Interviewer: The site on this ankyrin from Pleosporales mixes greasy valines, isoleucines and a phenylalanine with several arginines. How does a binder cover the hydrophobic surface while accommodating those charges? We begin with a 92-residue minibinder.

Target: MAQASPANGSDQPVQRSPLITEPLSNHPVETMLAACRAAIANGEDVNALDTLPHVGHNAGRPLDACLRQTHMPGKKSIVENLPVIELLVEHGADPRLFSRSVGVTGIPIVLARRYAVDEEEKEEHRAFWKHLLGLFEEAVVRIDAKKKVETEGDG

Starting binder: MIPPELAELLRLIRELPPEIQAEGRNAPEPPGPDEDRLLQRFAEVDPEKDPEEFARLVVIIGEAIARGVIPADPGELRYLARFLRRYLRRQR

Predicted complex (target, then binder):
Amino acid sequence: MAQASPANGSDQPVQRSPLITEPLSNHPVETMLAACRAAIANGEDVNALDTLPHVGHNAGRPLDACLRQTHMPGKKSIVENLPVIELLVEHGADPRLFSRSVGVTGIPIVLARRYAVDEEEKEEHRAFWKHLLGLFEEAVVRIDAKKKVETEGDG
Amino acid sequence: MIPPELAELLRLIRELPPEIQAEGRNAPEPPGPDEDRLLQRFAEVDPEKDPEEFARLVVIIGEAIARGVIPADPGELRYLARFLRRYLRRQR
Repeated sequence: MAQASPANGSDQPVQRSPLITEPLSNHPVETMLAACRAAIANGEDVNALDTLPHVGHNAGRPLDACLRQTHMPGKKSIVENLPVIELLVEHGADPRLFSRSVGVTGIPIVLARRYAVDEEEKEEHRAFWKHLLGLFEEAVVRIDAKKKVETEGDG
Repeated sequence: MIPPELAELLRLIRELPPEIQAEGRNAPEPPGPDEDRLLQRFAEVDPEKDPEEFARLVVIIGEAIARGVIPADPGELRYLARFLRRYLRRQR
């Protein structure tokens, strides 16, 4: 089978996972979900770090990409990424994982704890982050329960 | 010049009980897996459920930030300071 782009004489951009690029896109939610589901079905790791070499451009992990806000007018709201967040945690995305692309409180579950009690924001914003915190706490329970079964089963 | 947000965090740490302040000696040496383990512990402790353990982690993280081992932006520093202000208020 021939390569998809063997005749290209110019530099190719670094191939990034749809699990990273779709949460950062302005694509409709149905498009993002289809691409993310396909990537997961293809064996991509929902916890894998972005491949861009520069820390300033690297989005971290798929959950970090979903939670990345921009200050540009007209950019996507993180609320629009909620279905992708749900898909990721359903498939084992761990909201406790650190990446150098986010700060100390940028770890997903830490960020949710921070914003769930942020009195400087509107109540609907806090309600959204309280919802995410609940999703993340349930994900942690599932992940830790799976590890416990695997550890005890190896006995 | 110490950033104002870091100076405020360090000031609040010095108001904590001495045994909690002493956690600063557990700040990791750069670079290595000890930094990642610290950040993982930070992610696992809920400040509402175990505020004393979280305060211990804030001291450790604050020392690591002060040494330049772990980066933090001003918003992160303000969040940690806000937690400590609430914690200290409850201790009176």

Designer: At the outset, binder L39, F42, I61 and I70 gather around target V104, while binder A43 and E76 hydrogen-bond to target R113 and T105. Every structure and binding effect here is a model's prediction, with no experimental measurement behind it. Each mutant is compared with the reference, the best design so far.

Interviewer: What does E76D do, in the binder's fifth helix?

Designer: The predicted effect is positive, and this mutant becomes the reference. E76 lies against target T105 and hydrogen-bonds to its backbone. D76 hydrogen-bonds to T105, touches V104 as well and forms a salt bridge with target R114, although binder R82 also comes near that arginine. One methylene shorter, aspartate probably places its carboxylate better.

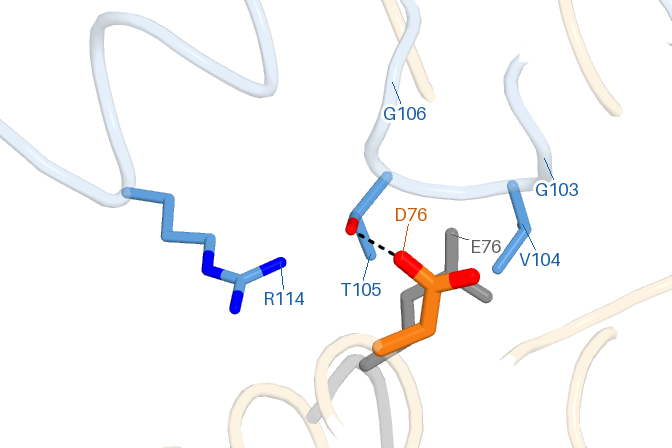
E76D beside target V104, T105 and R114, with the old side chain gray, the new one orange and target residues blue. Only one of the repeated predictions is pictured each time, with dashes for its possible hydrogen bonds; the text follows the consensus of the predictions, so the two can differ.

Interviewer: And R82Y, further along that helix?

Designer: It is predicted to diminish binding. R82 sits near the like charge of target R114 but makes a salt bridge with target D118. Tyrosine keeps no stable contact. Elsewhere, binder Y79 gains target V110 and binder D46 loses target R113. The salt bridge may be worth more than the repulsion costs.

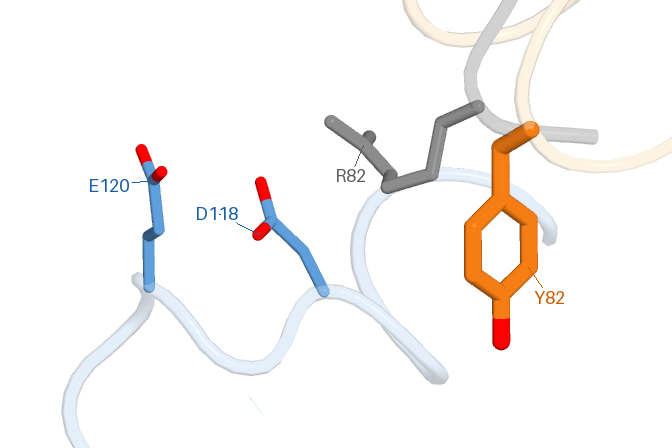
R82Y with target D118 and E120.

Interviewer: How about A43D, in the third helix?

Designer: The predicted effect is strongly negative. A43 nestles against target R96 and I107, and a backbone hydrogen bond links it to R113. With aspartate, the model cannot place the binder reliably. Despite the nearby arginines, the spot may be too tight or too sheltered for a carboxylate.

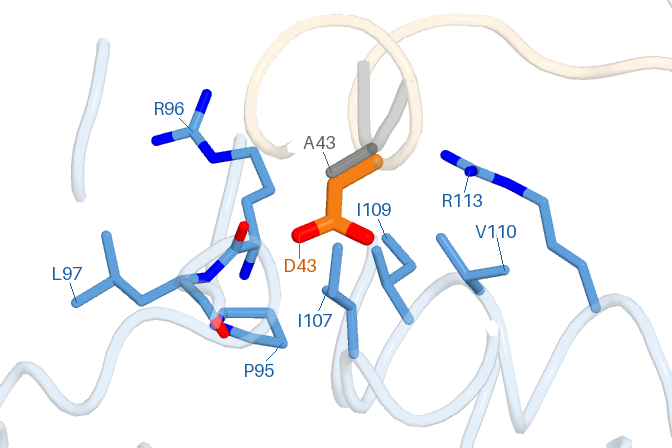
A43D laid onto the reference pose, with target R96, I107 and R113.

Interviewer: What happens with R82F?

Designer: This mutant is inferior by the score. Phenylalanine finds target V117, but the D118 salt bridge is gone, as is one between binder E44 and target R96. Both aromatics fall short of arginine, which suggests that its charge is useful here.

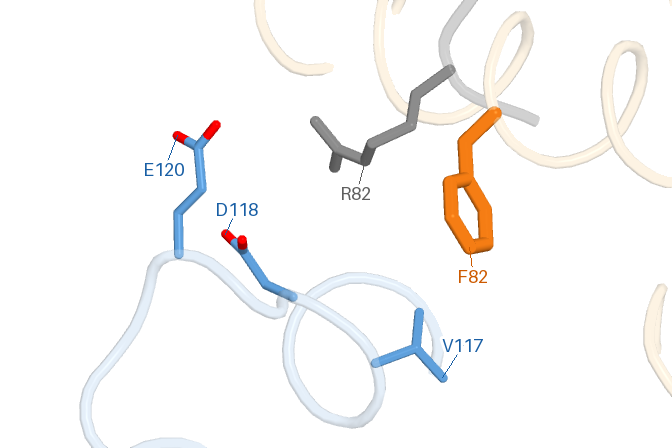
R82F with target V117, D118 and E120.

Interviewer: And A43L?

Designer: It is predicted to diminish binding sharply. Alanine's fit against target R96 and I107 again gives way to an uncertain pose. Since a hydrophobic replacement fares badly just as a charged one does, lack of room is the likeliest shared cause.

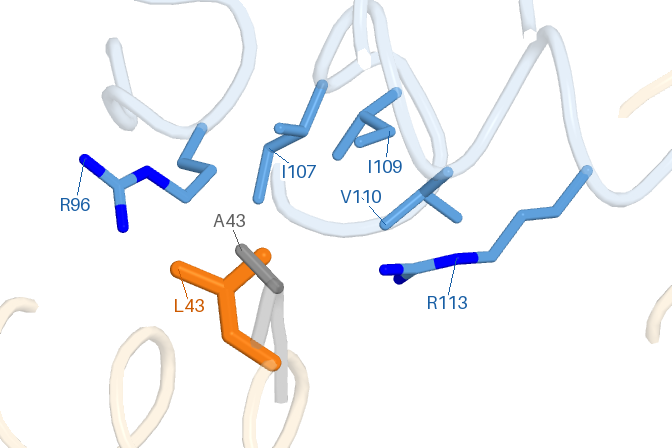
A43L with target R96, I107, V110 and R113.

Interviewer: What about V45T, in the loop after the third helix?

Designer: By the score it is superior, so it joins E76D in the reference. Valine and threonine both merely graze target R113, and the contacts do not explain the gain. Threonine keeps the branched shape while adding a hydroxyl, which might suit the loop's surroundings.

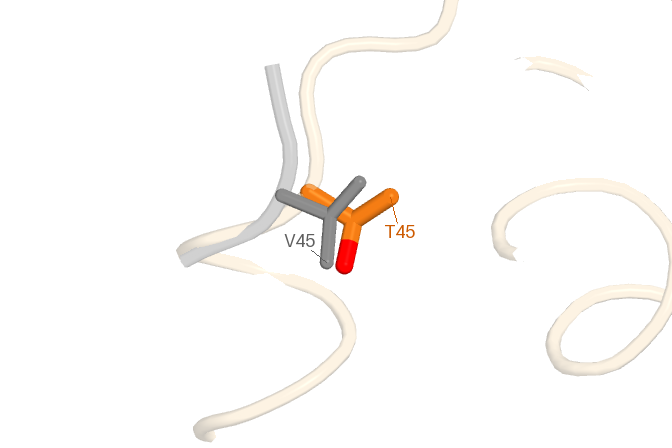
V45T, with no target residue near enough to be drawn.

Interviewer: What does the reversion D76E do in this background?

Designer: Its predicted effect is negative. D76 both touches and hydrogen-bonds to target T105, whereas glutamate only touches it. Binder I70 gains target V104, while binder D46 loses R113. This supports the idea that the shorter acid has the better reach.

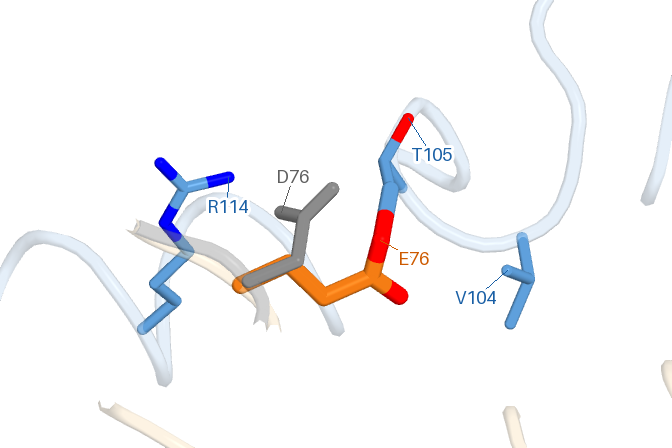
D76E with target V104, T105 and R114, the old binder laid onto the new pose.

Interviewer: And next door, G75V?

Designer: The predicted effect is neutral, and the reference keeps glycine. G75 skims target R114, and valine only skims R114 and T105. Binder D76 gains contact with target V104 and a hydrogen bond to the T105 backbone, but binder I61 loses V104. Those shifts may cancel.

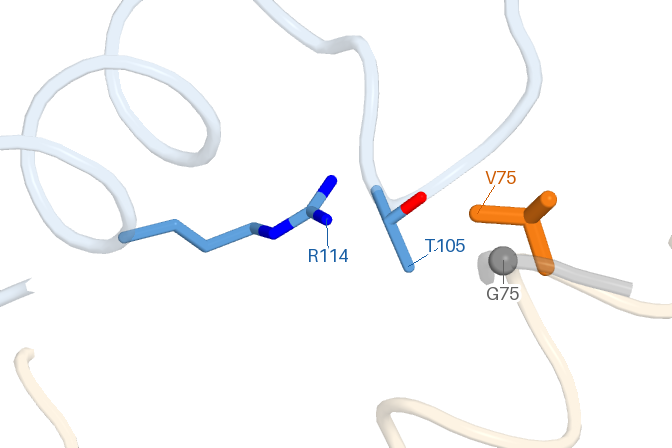
G75V with target T105 and R114.

Interviewer: How does T45E fare?

Designer: It is far inferior by the score. Glutamate, like threonine, hardly reaches target R113 and forms no salt bridge, so the contacts leave the drop unexplained. Perhaps a third consecutive acid, between binder E44 and D46, unsettles the loop.

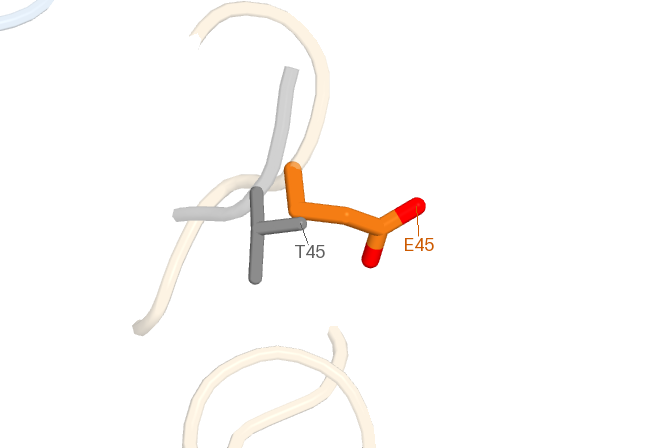
T45E, with no target residue within drawing range.

Interviewer: What about P71I, in the loop before the fifth helix?

Designer: The mutation is predicted to diminish binding. P71 rests against target F98 and R100, while isoleucine holds no lasting contact. Binder E44 also stops packing against target R96, and binder V69 loses a backbone hydrogen bond to R100. Proline's ring restricts the backbone, so it may shape the loop as well as supply surface.

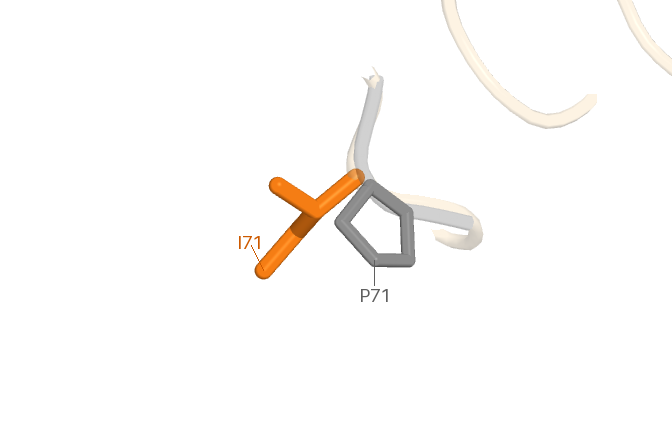
P71I, with the old binder laid onto the new pose and no target residue close enough to draw.

Interviewer: And D46M, in the loop with T45?

Designer: Here the predicted effect is strongly negative. D46 lies against target R113, whereas methionine only brushes R113 and E137. The hydrogen bond from binder V69 to target R100 disappears too. A short acid plausibly complements that arginine better than a long, neutral chain does.

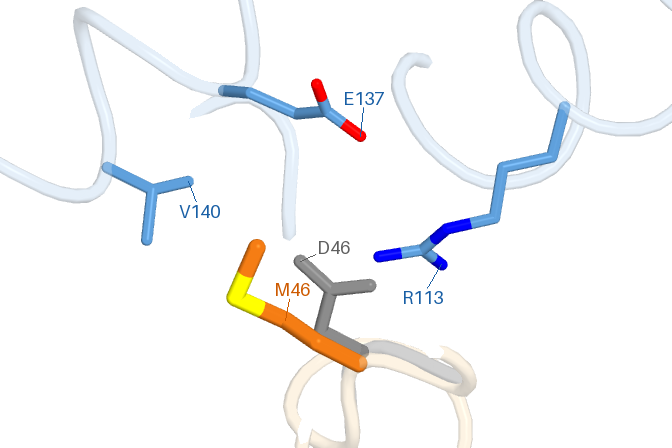
D46M with target R113, E137 and V140, the old binder laid onto the new pose.

Interviewer: What does Y79R do, in the fifth helix?

Designer: It is predicted to boost binding and is carried into the reference. Y79 packs against target T105 and R114. Arginine keeps both contacts and adds a hydrogen bond to T105. Binder D76 also gains target G103 and a hydrogen bond to the T105 backbone. This richer network apparently outweighs both the like charge beside R114 and the loss of binder V69's bond to R100.

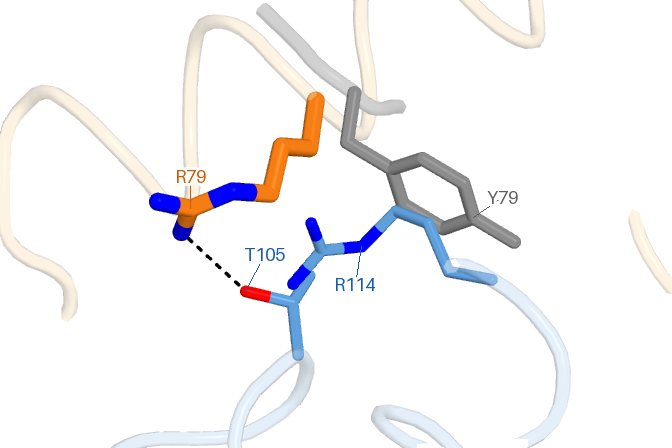
Y79R with target T105 and R114.

Interviewer: And D76A?

Designer: The score puts it far below the reference. D76 now touches target G103, V104 and T105, with two hydrogen bonds to T105, one through its backbone. Alanine has no side-chain group to make such bonds, and no dependable pose emerges. The carboxylate seems to be an anchor.

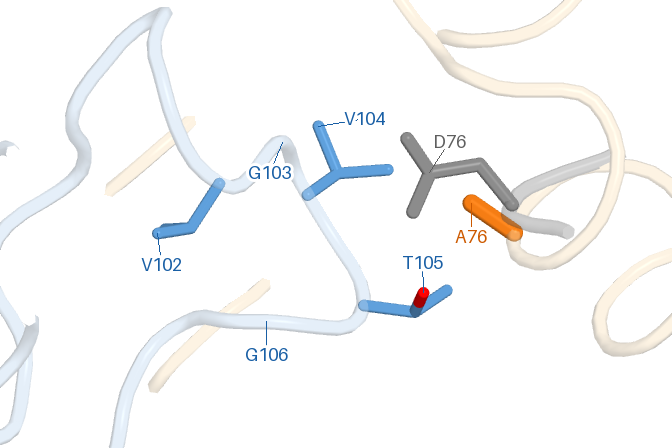
D76A laid onto the reference pose, with target G103, V104 and T105.

Interviewer: What about P71R?

Designer: A large loss of binding is predicted. Proline's packing against target F98 and R100 is replaced by glancing contact with target V55 and R100. Charge repulsion might contribute, but neutral isoleucine also falls short, so losing the ring is probably part of the cost.

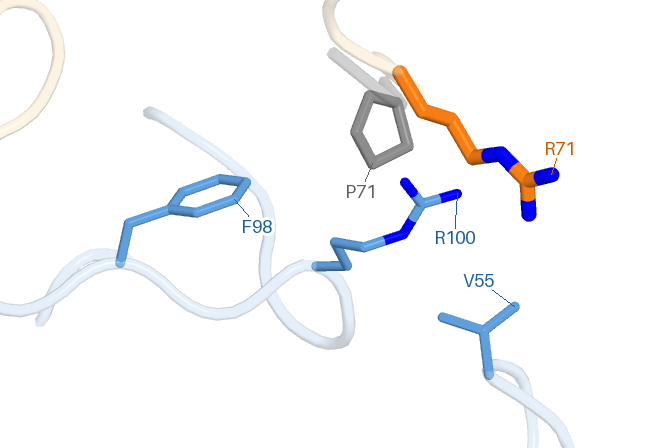
P71R with target V55, F98 and R100.

Interviewer: And E44L, in the third helix?

Designer: The predicted effect is heavily negative. E44 both packs against target R96 and forms a salt bridge with it. Leucine preserves the packing alone, which points to the charge pair as the valuable part.

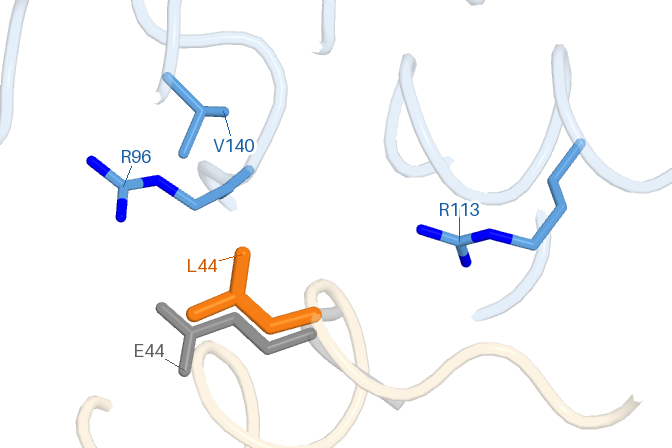
E44L with target R96, R113 and V140.

Interviewer: Which design comes out best overall?

Designer: V45T/E76D/Y79R. It is far superior to the start by the score, and its interface is predicted with confidence.

Final binder: MIPPELAELLRLIRELPPEIQAEGRNAPEPPGPDEDRLLQRFAETDPEKDPEEFARLVVIIGEAIARGVIPADPGDLRRLARFLRRYLRRQR

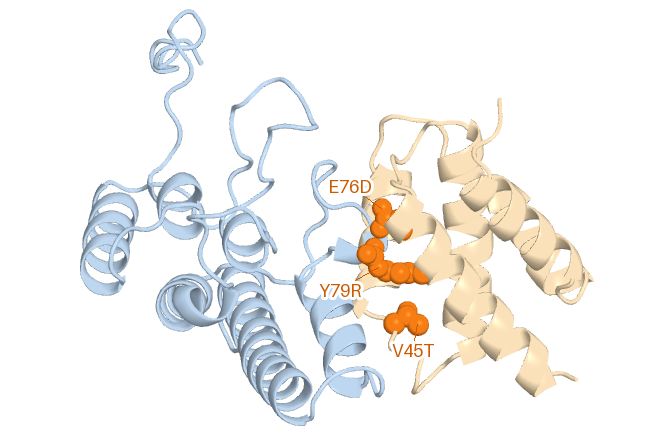
The final complex, with the target pale blue, the binder pale orange and side chains that differ from the start as orange spheres.

Interviewer: So what does this target want from a binder?

Designer: The predictions favor a hydrophobic center bordered by well-placed polar groups. Binder L39 and P71 cover target F98, and binder F42 covers V104 and V110, though of these three only the proline is tested by mutation. Position 43 needs a small side chain, alanine, against target R96 and I107.

Around that center, they favor acids at binder 44 and 46, facing target R96 and R113. Target T105 is best served by a short acid at 76 and an arginine at 79, both hydrogen-bonding, with binder L80 packed alongside. Threonine is preferred at 45 for unclear reasons, and arginine beats the aromatics at 82.

They argue against enlarging A43, replacing P71, lengthening or removing the acid at 76, and trading the acids at 44 and 46 for hydrophobic groups. Nor does the arginine-rich surface make every acid welcome: at 43 and 45, one is predicted to be very costly.